Student: Let's work through one nanobody and its target, edit by edit. The target is an acyl carrier protein from a Gemmatimonadota bacterium, possibly only one domain of it.

Target: MHTSRSEIIARVRDFLQENFLYMHTNFQLGDDDGLLDKGVIDSMGIVEVISFIEAEFGVQALEEEVSQQNFGSLSAIARFVAEKQSLVTA

Starting design: EVQLLESGGGLVQPGGSLRLSCAASGRISSDSIMAWFRQAPGKERELVSEIKGDGSTNYADSVKGRFTISRDNSKNTLYLQMNSLKPEDTAVYYCNALAIYRGDFNLYWGQGTLVTVSS

This is the structural model for those sequences.
């Protein structure tokens, strides 16, 4: 599976909007906005995002990979997913 | 590195009480979010309760009024007091920490402790 980073971002943004931002209809989540800092996610939100990306993109997030670096923003998540899907790297 | 270890699970009759504990080893700041999740056989893991760094709490509707989450930052320990237990509360209960440090976070899970509510 080789999903572009912008498509990954769009799908994750849609998921967050439907599941966590439905009460904030005027809130616009930028690609690099901190998900924790903006109050978009908490412990439950992180768990739900992991389940979503594993099912949606066919990847597996190891416990040690769940961190700010990999899950702190839409851009971080997209990079993480793209690297897991890897087109040309081992 | 943080390790979470749950204890206090067991077999209890309906209407009974249990108190779960989760001891954390390693750094967990007062800003961190700690939570209890549970997973019943054949079901998805669900949030039971969480407690945030500012002391605010959230509870699943199914446990409100029966369960109380608390934490003792001096002992690095999270608690869940479970009263008026019902058979549908039967699950493996997992301690969870979203450990926050200077804008970074890591997510940690315990191994789980089984709670069985049965006559």
């Amino acid at each position: 599976m080789h999903t572009s980073r912008s498509e990954i971002i769009a799908r994750v943004r849609d998921f967050l909007q439907e599941n966590f931002l439905y009460m904030h209809t005027n809130f616009q989540l930028g690609d690099d906005d901190g998900l924790l800092d903006k109050g978009v996610i908490d412990s439950m939100g992180i768990v739900e995002v992991i389940s979503f990306i594993e099912a949606e993109f066919g990847v597996q997030a190891l416990e040690e990979e769940v961190s700010q670096q990999n899950f702190g923003s839409l851009s971080a998540i997209a990079r993480f997913v793209a690297e897991k899907q890897s087109l040309v790297t081992a | 590195e943080v390790q979470l270890l749950e204890s206090g699970g067991g077999l209890v009759q309906p209407g009974g009480s249990l108190r779960l504990s989760c001891a954390a080893s390693g750094r967990i700041s007062s800003d961190s979010i700690m939570a209890w999740f549970r997973q019943a056989p054949g079901k998805e893991r669900e949030l039971v309760s969480e407690i945030k760094g500012d002391g605010s709490t959230n509870y699943a509707d199914s446990v409100k009024g029966r369960f109380t989450i608390s934490r003792d930052n001096s002992k690095n320990t999270l608690y869940l007091q479970m009263n008026s237990l019902k058979p549908e509360d039967t699950a493996v209960y997992y301690c969870n920490a979203l450990a926050i440090y200077r804008g970074d976070f890591n997510l940690y899970w315990g191994q789980g402790t089984l709670v069985t509510v049965s006559s």

How does the starting design sit?

Tutor: Residues are counted straight along each chain, not by an antibody scheme. Everything we say about structure and binding is a presumably reasonable guess from a structure prediction model, not a measurement.

In the model, the binder covers a patch built mostly from target helices, with L36, S43, M44, I46, V47, E63, Q68, F71 and G72, plus D42, V66 and S67 in loops. The binder's third loop, CDR3, does most of the work. Its F105 lies against target L36, S67, Q68, F71 and G72, and its L107 against target I46 and V66. Both also pair backbone to backbone with the target, F105 with Q68 and L107 with V66. Nearby, binder N96 hydrogen-bonds to target S43, L98 meets D42, and I100 meets L36.

From the other loops, binder I33 (CDR1) and E50 (CDR2) both rest against target D42, although E50 and D42 are both negative. Three framework residues complete the contact: F37 against target S43, M44 and V47, L47 against M44, and W109 against V47 and E63.

Student: The starting design is our first baseline, then. The first design is I33L+I100R+L107E. What is at stake?

Tutor: All three old residues are greasy contacts: I33 on target D42, I100 on L36, and L107 on I46 and V66. The design comes out far behind in the prediction, and the baseline stays. The model no longer finds a placement it trusts, so there are no new contacts to read. A likely reason is that R100 and E107 bring charge to places where the binder had met greasy target residues, though the three edits can't be separated.

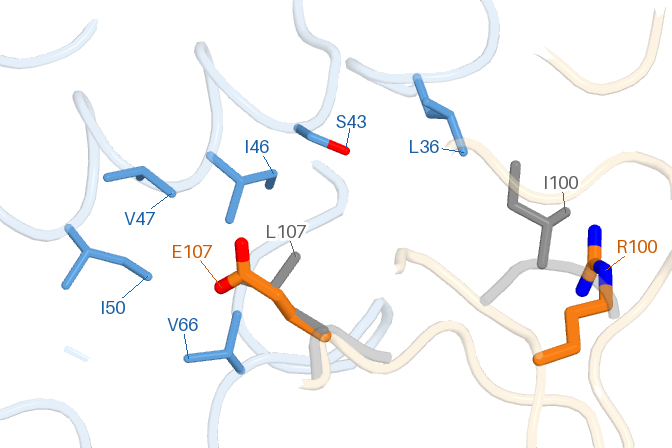
Binder edits L107E and I100R laid onto the earlier design's pose, with old side chains gray, new ones orange, and target residues L36, S43, I46, V47, I50 and V66 blue. Throughout, dashed lines are the polar contacts of just the one model drawn; the text follows the consensus of the predictions, so the two can differ.

Student: Next is F105L+L107Y, on the same baseline. One ring goes and another arrives next door.

Tutor: Yes. F105 spreads over target L36, S67, Q68, F71 and G72, while L107 sits against I46 and V66. The modelled interface deteriorates badly, and the baseline is kept. No reliable pose comes back. Perhaps leucine is too small to replace the broad ring at 105, but tyrosine at 107 may share the blame.

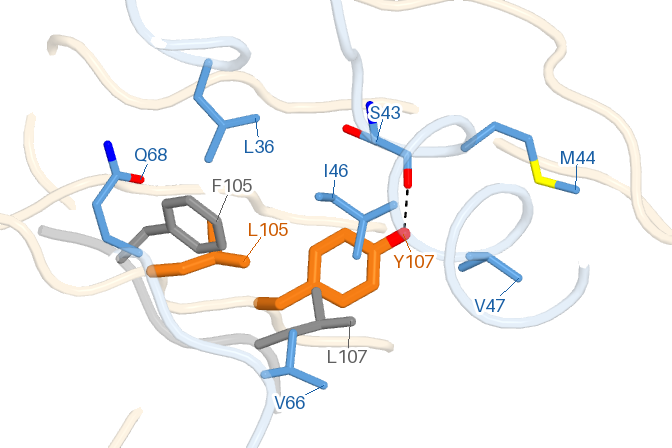
Binder edits F105L and L107Y beside target residues L36, S43, M44, I46, V47, V66 and Q68.

Student: E50R+L98R+G103R adds three arginines. Could they help near an acidic residue?

Tutor: It's a fair question, because E50 and L98 both contact target D42, and E50 shares its negative charge. G103 only grazes target Q68. Even so, this is expected to be a much weaker binder, so we return to the baseline. The model can't place it with confidence. Three long, charged side chains may simply be too much bulk for this surface, and attraction to D42 evidently doesn't make up for it.

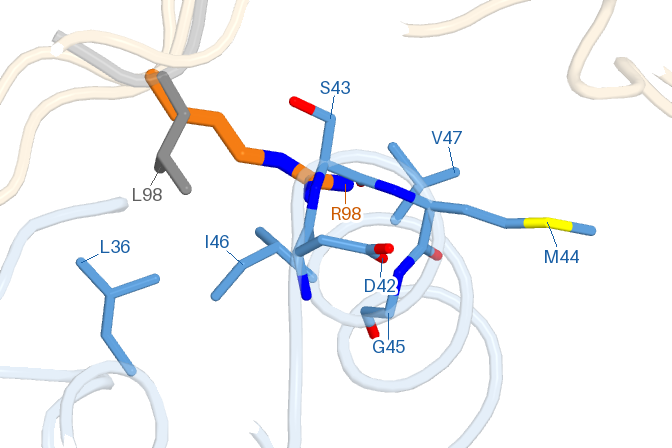
Binder edit L98R laid onto the earlier design's pose, near target residues L36, D42, S43, M44, G45, I46 and V47.

Student: What about I33A+E50Y? That removes the like charge in a different way.

Tutor: It also trims I33, the other residue leaning on target D42. In the prediction this design falls far behind, and the baseline doesn't change. Again the pose is too uncertain to interpret. Losing the greasy bulk at 33 is one plausible cause and the large ring at 50 is another; the pair doesn't tell us which.

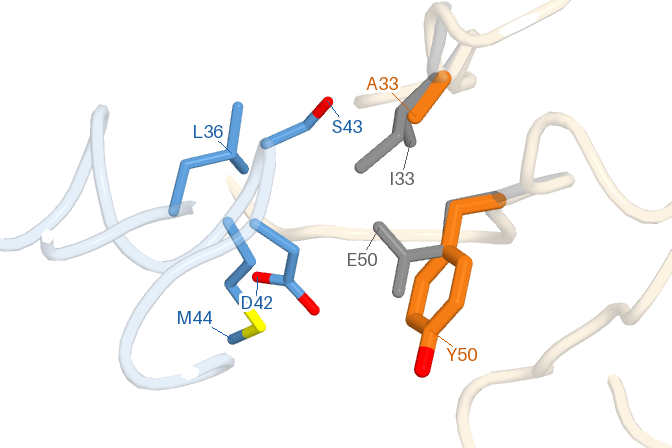
Binder edits E50Y and I33A laid onto the earlier design's pose, near target residues L36, D42, S43 and M44.

Student: Now a single edit, N106S, between the two main CDR3 contacts.

Tutor: N106 itself only brushes target V66 and S67. The prediction holds level, so the edit isn't carried forward. S106 still grazes V66, yet the neighbouring backbone pairings, F105 with Q68 and L107 with V66, drop out of the model. One would expect that to cost something, and the contacts don't explain why it doesn't.

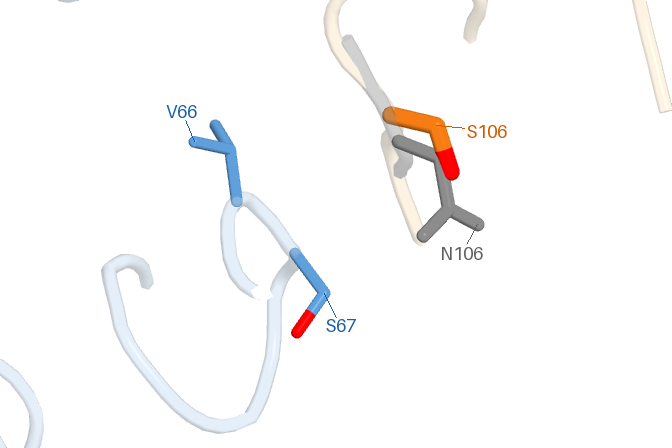
Binder edit N106S near target residues V66 and S67.

Student: D104E+L107M is next. Both look like gentle swaps.

Tutor: They keep the character of each residue: acid for acid, greasy for greasy. D104 just reaches target Q68, and L107 holds I46 and V66. This design comes out ahead in the prediction and becomes the new baseline. M107 keeps L107's contacts and its backbone pairing with V66, E104 now rests properly against Q68, and binder L98 picks up target I46. The longer side chain at 104 may help with that reach, but the gain belongs to the pair.

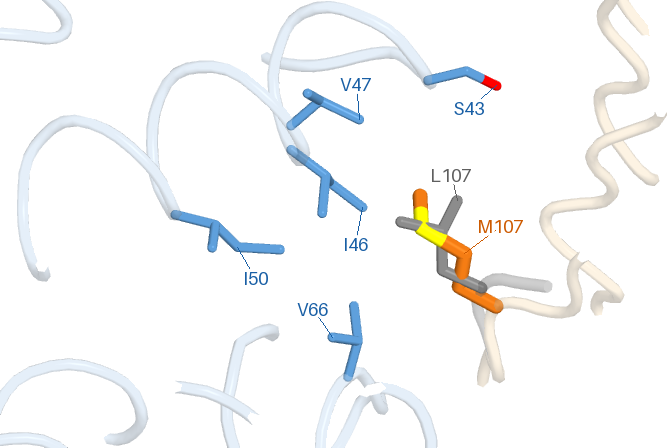
Binder edit L107M near target residues S43, I46, V47, I50 and V66.

Student: On that new baseline, A35L+F105Y. Tyrosine at least keeps the ring.

Tutor: It does. F105 now lies against target L36, I46, S67, Q68 and F71, while A35 sits just within reach of S43. The design is nevertheless expected to be a far weaker binder, and the baseline remains. No dependable pose emerges. Tyrosine's polar hydroxyl may suit this largely greasy pocket poorly, or L35 may be too bulky; the pair leaves that open.

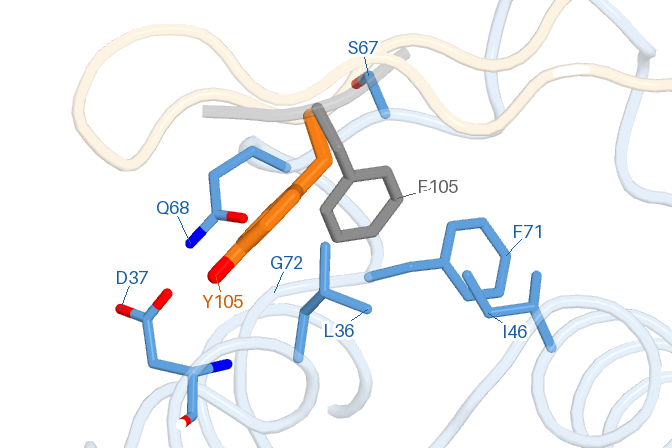
Binder edit F105Y laid onto the earlier design's pose, near target residues L36, D37, I46, S67, Q68, F71 and G72.

Student: And N96R+L98F+G103A?

Tutor: In this baseline N96 lightly touches target S43, L98 meets D42, S43 and I46, and G103 skims Q68. The modelled interface deteriorates sharply, and we keep what we had. The model commits to no pose. All three side chains grow, so crowding is a reasonable suspicion, without pointing to any one of them.

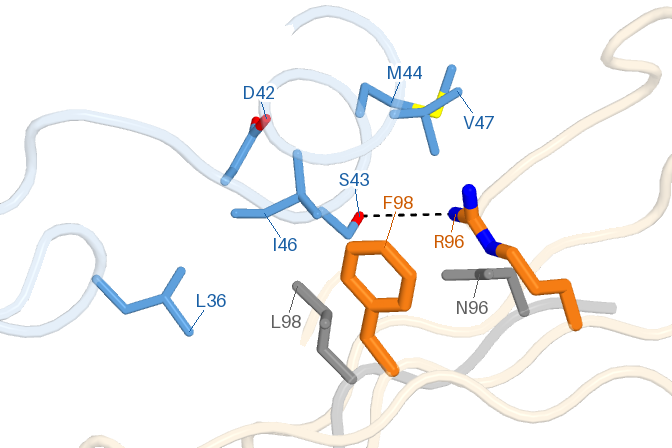
Binder edits L98F and N96R near target residues L36, D42, S43, M44, I46 and V47.

Student: E104N swaps out one of the recently added residues. Does its charge matter?

Tutor: E104 rests against target Q68. With asparagine there, the prediction barely moves, and the baseline stays as it was. N104 keeps the Q68 contact, and binder L98 also reaches L36. Since Q68 is uncharged, a polar side chain without charge probably serves about as well.

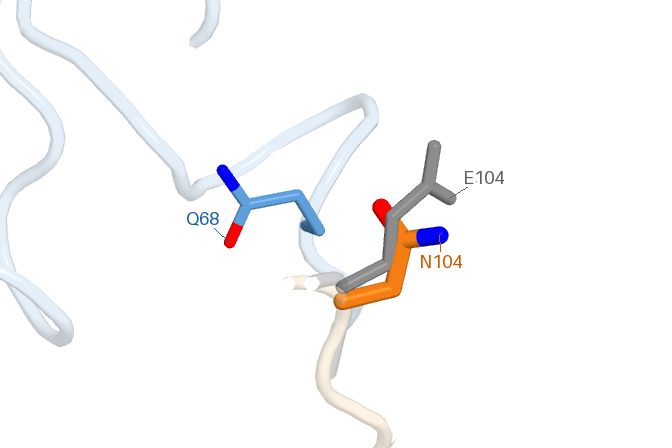
Binder edit E104N near target residue Q68.

Student: Back to 105, this time F105W on its own.

Tutor: F105 covers target L36, I46, S67, Q68 and F71, and its backbone pairs with Q68. The tryptophan design is expected to be a stronger binder, so it's our new baseline. W105 keeps all those contacts, adds V66, and makes a further hydrogen bond from its backbone to Q68. Binder E50 also gains a hydrogen bond to S43, while I100 lets go of L36. As this is a single edit, the gain can be credited to it, probably because the larger aromatic surface covers more of the greasy pocket.

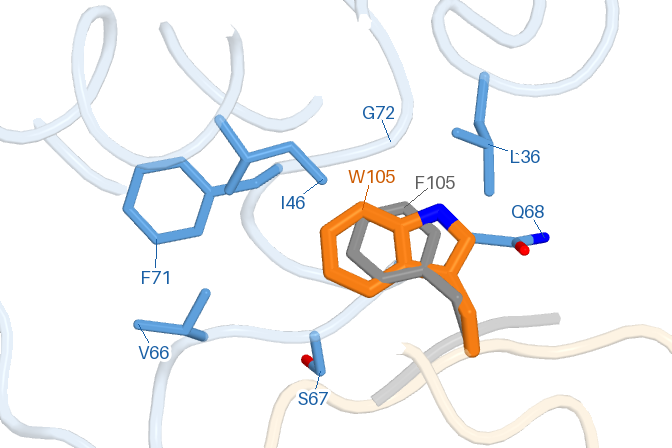
Binder edit F105W near target residues L36, I46, V66, S67, Q68, F71 and G72.

Student: D31I+N58I+L98I puts in three isoleucines. Does each one have something to touch?

Tutor: Not really. D31 has no steady target contact, N58 only skims D42, and L98 lies against L36, S43 and I46. The modelled interface improves, and this design becomes the baseline. I98 keeps L36 and S43 but gives up I46; I31 still touches nothing steadily, and I58 still just skims D42. Elsewhere, binder I33 moves from L36 to D42, N96 regains its hydrogen bond to S43, and E104 loses Q68. With contacts both won and lost, they don't clearly explain the gain, and no single isoleucine can claim it.

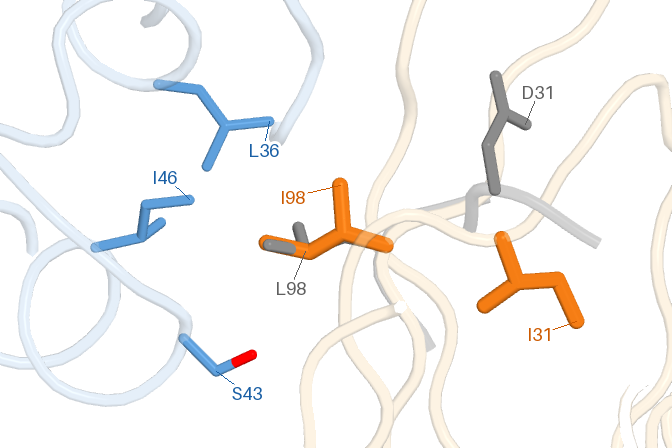
Binder edits L98I and D31I near target residues L36, S43 and I46.

Student: R102G+N106S, then. Arginine to glycine sounds drastic.

Tutor: R102 has no steady target contact, however, and N106 rests on target S67. The prediction shows no real change, so the baseline stands. S106 makes only light contact with V66 and S67, while E104 recovers Q68. A side chain that isn't touching the target probably has little to lose.

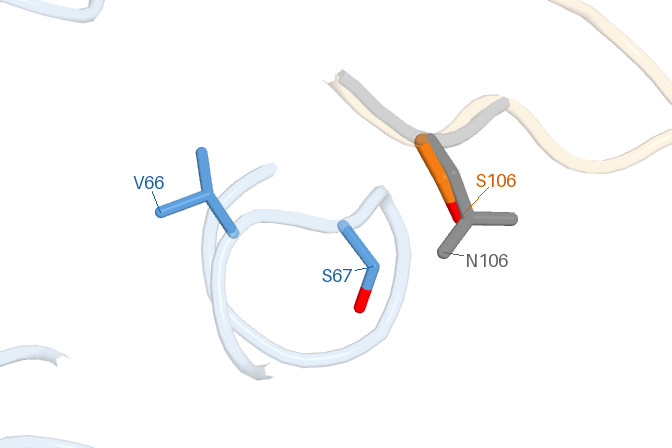
Binder edit N106S near target residues V66 and S67.

Student: K52F+N106S keeps the serine but adds a ring in CDR2.

Tutor: K52 lightly touches target D42, its opposite in charge, and N106 sits on S67. This one lands far behind in the prediction, and the baseline is unchanged. The pose is no longer trustworthy. N106S did no harm in the previous design, so suspicion falls on K52F, perhaps because it removes a positive charge beside an acidic residue.

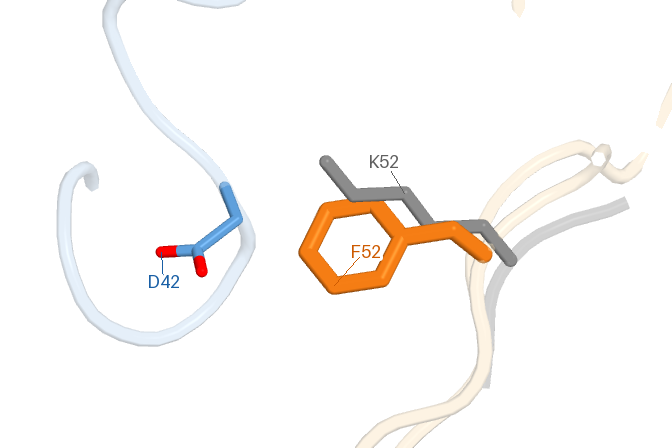
Binder edit K52F laid onto the earlier design's pose, near target residue D42.

Student: Does R102G alone behave the same as it did with N106S?

Tutor: R102 touches nothing steadily, and neither does G102. The design comes out level with the baseline, which we keep. E104 again regains target Q68, without a visible benefit. Position 102 seems to sit too far from the target to matter much.

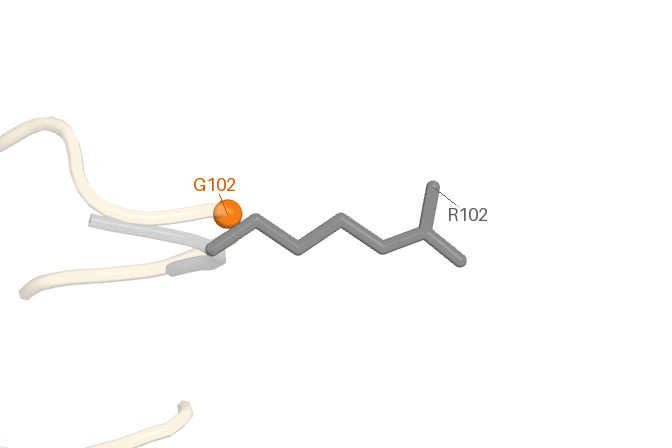
Binder edit R102G, with no target residue close enough to be drawn.

Student: K52F+G53A pairs the ring with a small neighbour.

Tutor: K52 has its light contact with target D42, and G53 has none that lasts. The design is expected to be a much weaker binder, and the baseline holds. Here the binder sits differently on the target: F52 lies against L36 and Q68, and A53 grazes E63, E64 and V66. The greasy ring may favour this other placement, though G53A could contribute. New contacts alone clearly don't make a better design.

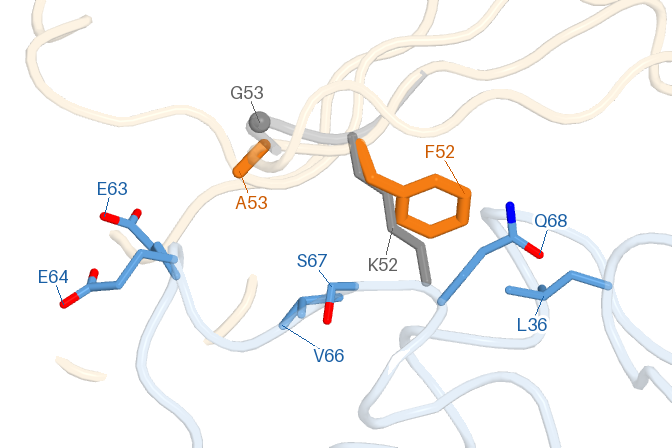
Binder edits K52F and G53A, with the old binder laid onto the new pose, near target residues L36, E63, E64, V66, S67 and Q68.

Student: S32E adds a negative charge in CDR1. Is that risky?

Tutor: S32 only grazes target L36. The edit leaves the prediction about where it was, so it isn't adopted. E32 has no steady contact at all. There was little contact to lose, which probably explains the small effect.

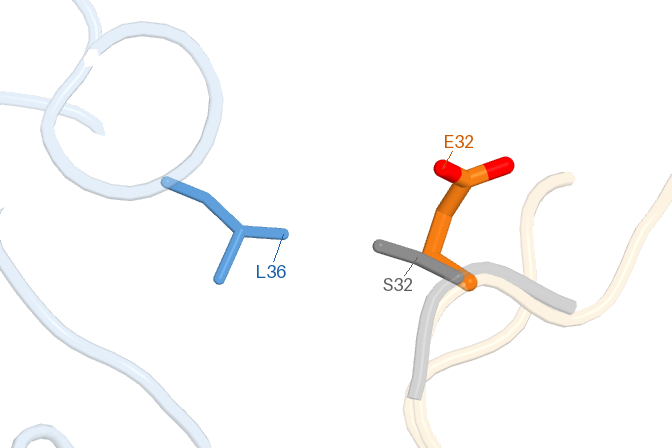
Binder edit S32E near target residue L36.

Student: N106S by itself again, now on this baseline?

Tutor: N106 rests on target S67 here. Once more the design neither gains nor loses noticeably, and the baseline stays. S106 touches V66 and S67 only lightly. Both residues are small and polar, which likely makes them interchangeable.

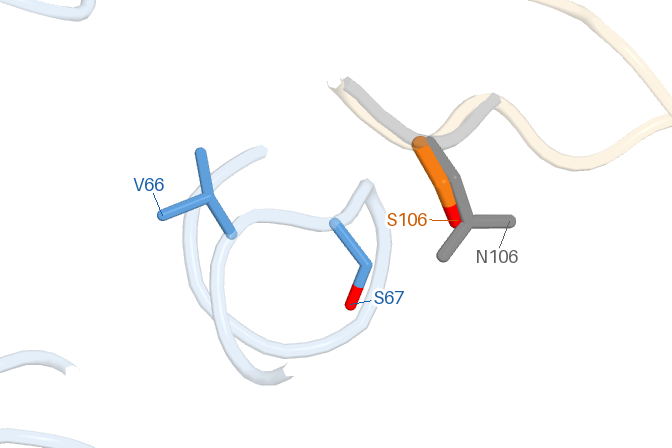
Binder edit N106S near target residues V66 and S67.

Student: K52F+R102G+N106S combines edits we've already met.

Tutor: K52 is by target D42, R102 is free of the target, and N106 is on S67. The modelled interface deteriorates by a wide margin, and the baseline survives. No firm pose is found. R102G+N106S without K52F was neutral, so the damage traces to K52F in this setting, which again fits the loss of a positive charge near D42.

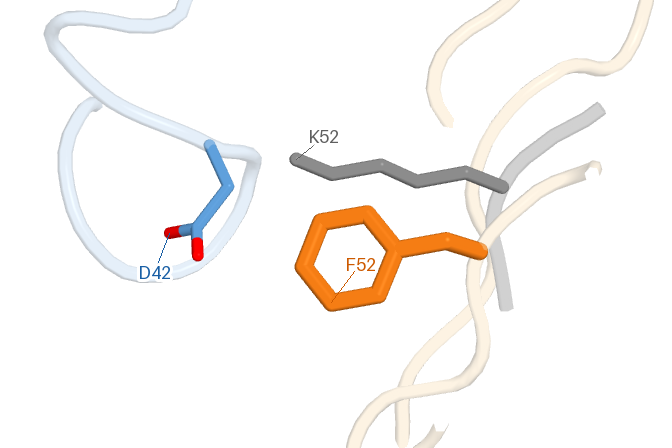
Binder edit K52F near target residue D42.

Student: And S29D+K52F?

Tutor: S29 has no steady contact, and K52 has its light one with target D42. The design comes out far behind the baseline, which therefore remains. This time F52 does settle against D42, but binder I33 loses its own contact there; D29 touches nothing steadily. A ring can't offer D42 the opposite charge that lysine does, which may be the reason, though S29D isn't ruled out.

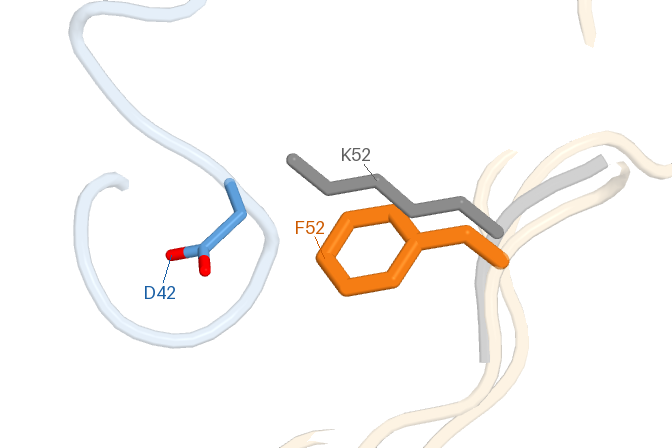
Binder edit K52F near target residue D42.

Student: So which design ends up best overall?

Tutor: The one carrying D31I+N58I+L98I+D104E+F105W+L107M. It is predicted to be a far stronger binder than the starting design, with a confident modelled interface.

Final design: EVQLLESGGGLVQPGGSLRLSCAASGRISSISIMAWFRQAPGKERELVSEIKGDGSTIYADSVKGRFTISRDNSKNTLYLQMNSLKPEDTAVYYCNAIAIYRGEWNMYWGQGTLVTVSS

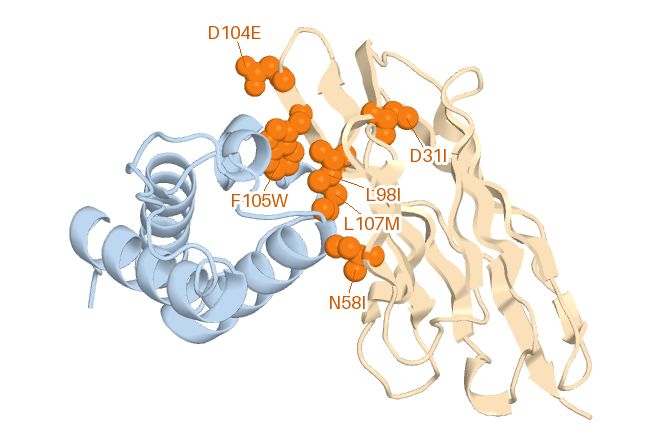
The whole final complex, with the target pale blue, the binder pale orange, and the side chains that differ from the start shown as orange spheres.

Student: What does this target want from a binder?

Tutor: The predictions favor a large, greasy aromatic at 105, set among target L36, I46, V66, S67, Q68 and F71. Tryptophan beats phenylalanine there in a clean test, while leucine and tyrosine appear only in failing combinations. At 107, a flexible greasy residue such as methionine suits I46 and V66; glutamate and tyrosine both sit in losing sets. At 98, a branched greasy residue, leucine or isoleucine, fits beside L36 and S43, whereas arginine and phenylalanine come with losses.

Around D42 and S43, the predictions favor keeping I33, E50 and N96. Every design that changes them falls behind, but always with companions, so that advice is tentative. The same doubt applies to leaving A35 and G103 small. Lysine at 52 has firmer support: phenylalanine there fails in every combination, including ones whose other edits are harmless without it. The framework contacts F37, L47 and W109 were never varied, so keeping them is simply the cautious choice.

Positions 32, 102 and 106 tolerate the swaps tried, and 104 accepts glutamate or asparagine, so they offer room for other needs. What to avoid is charge against the greasy patch, extra bulk where the fit is close, and the assumption that a new contact means a better binder.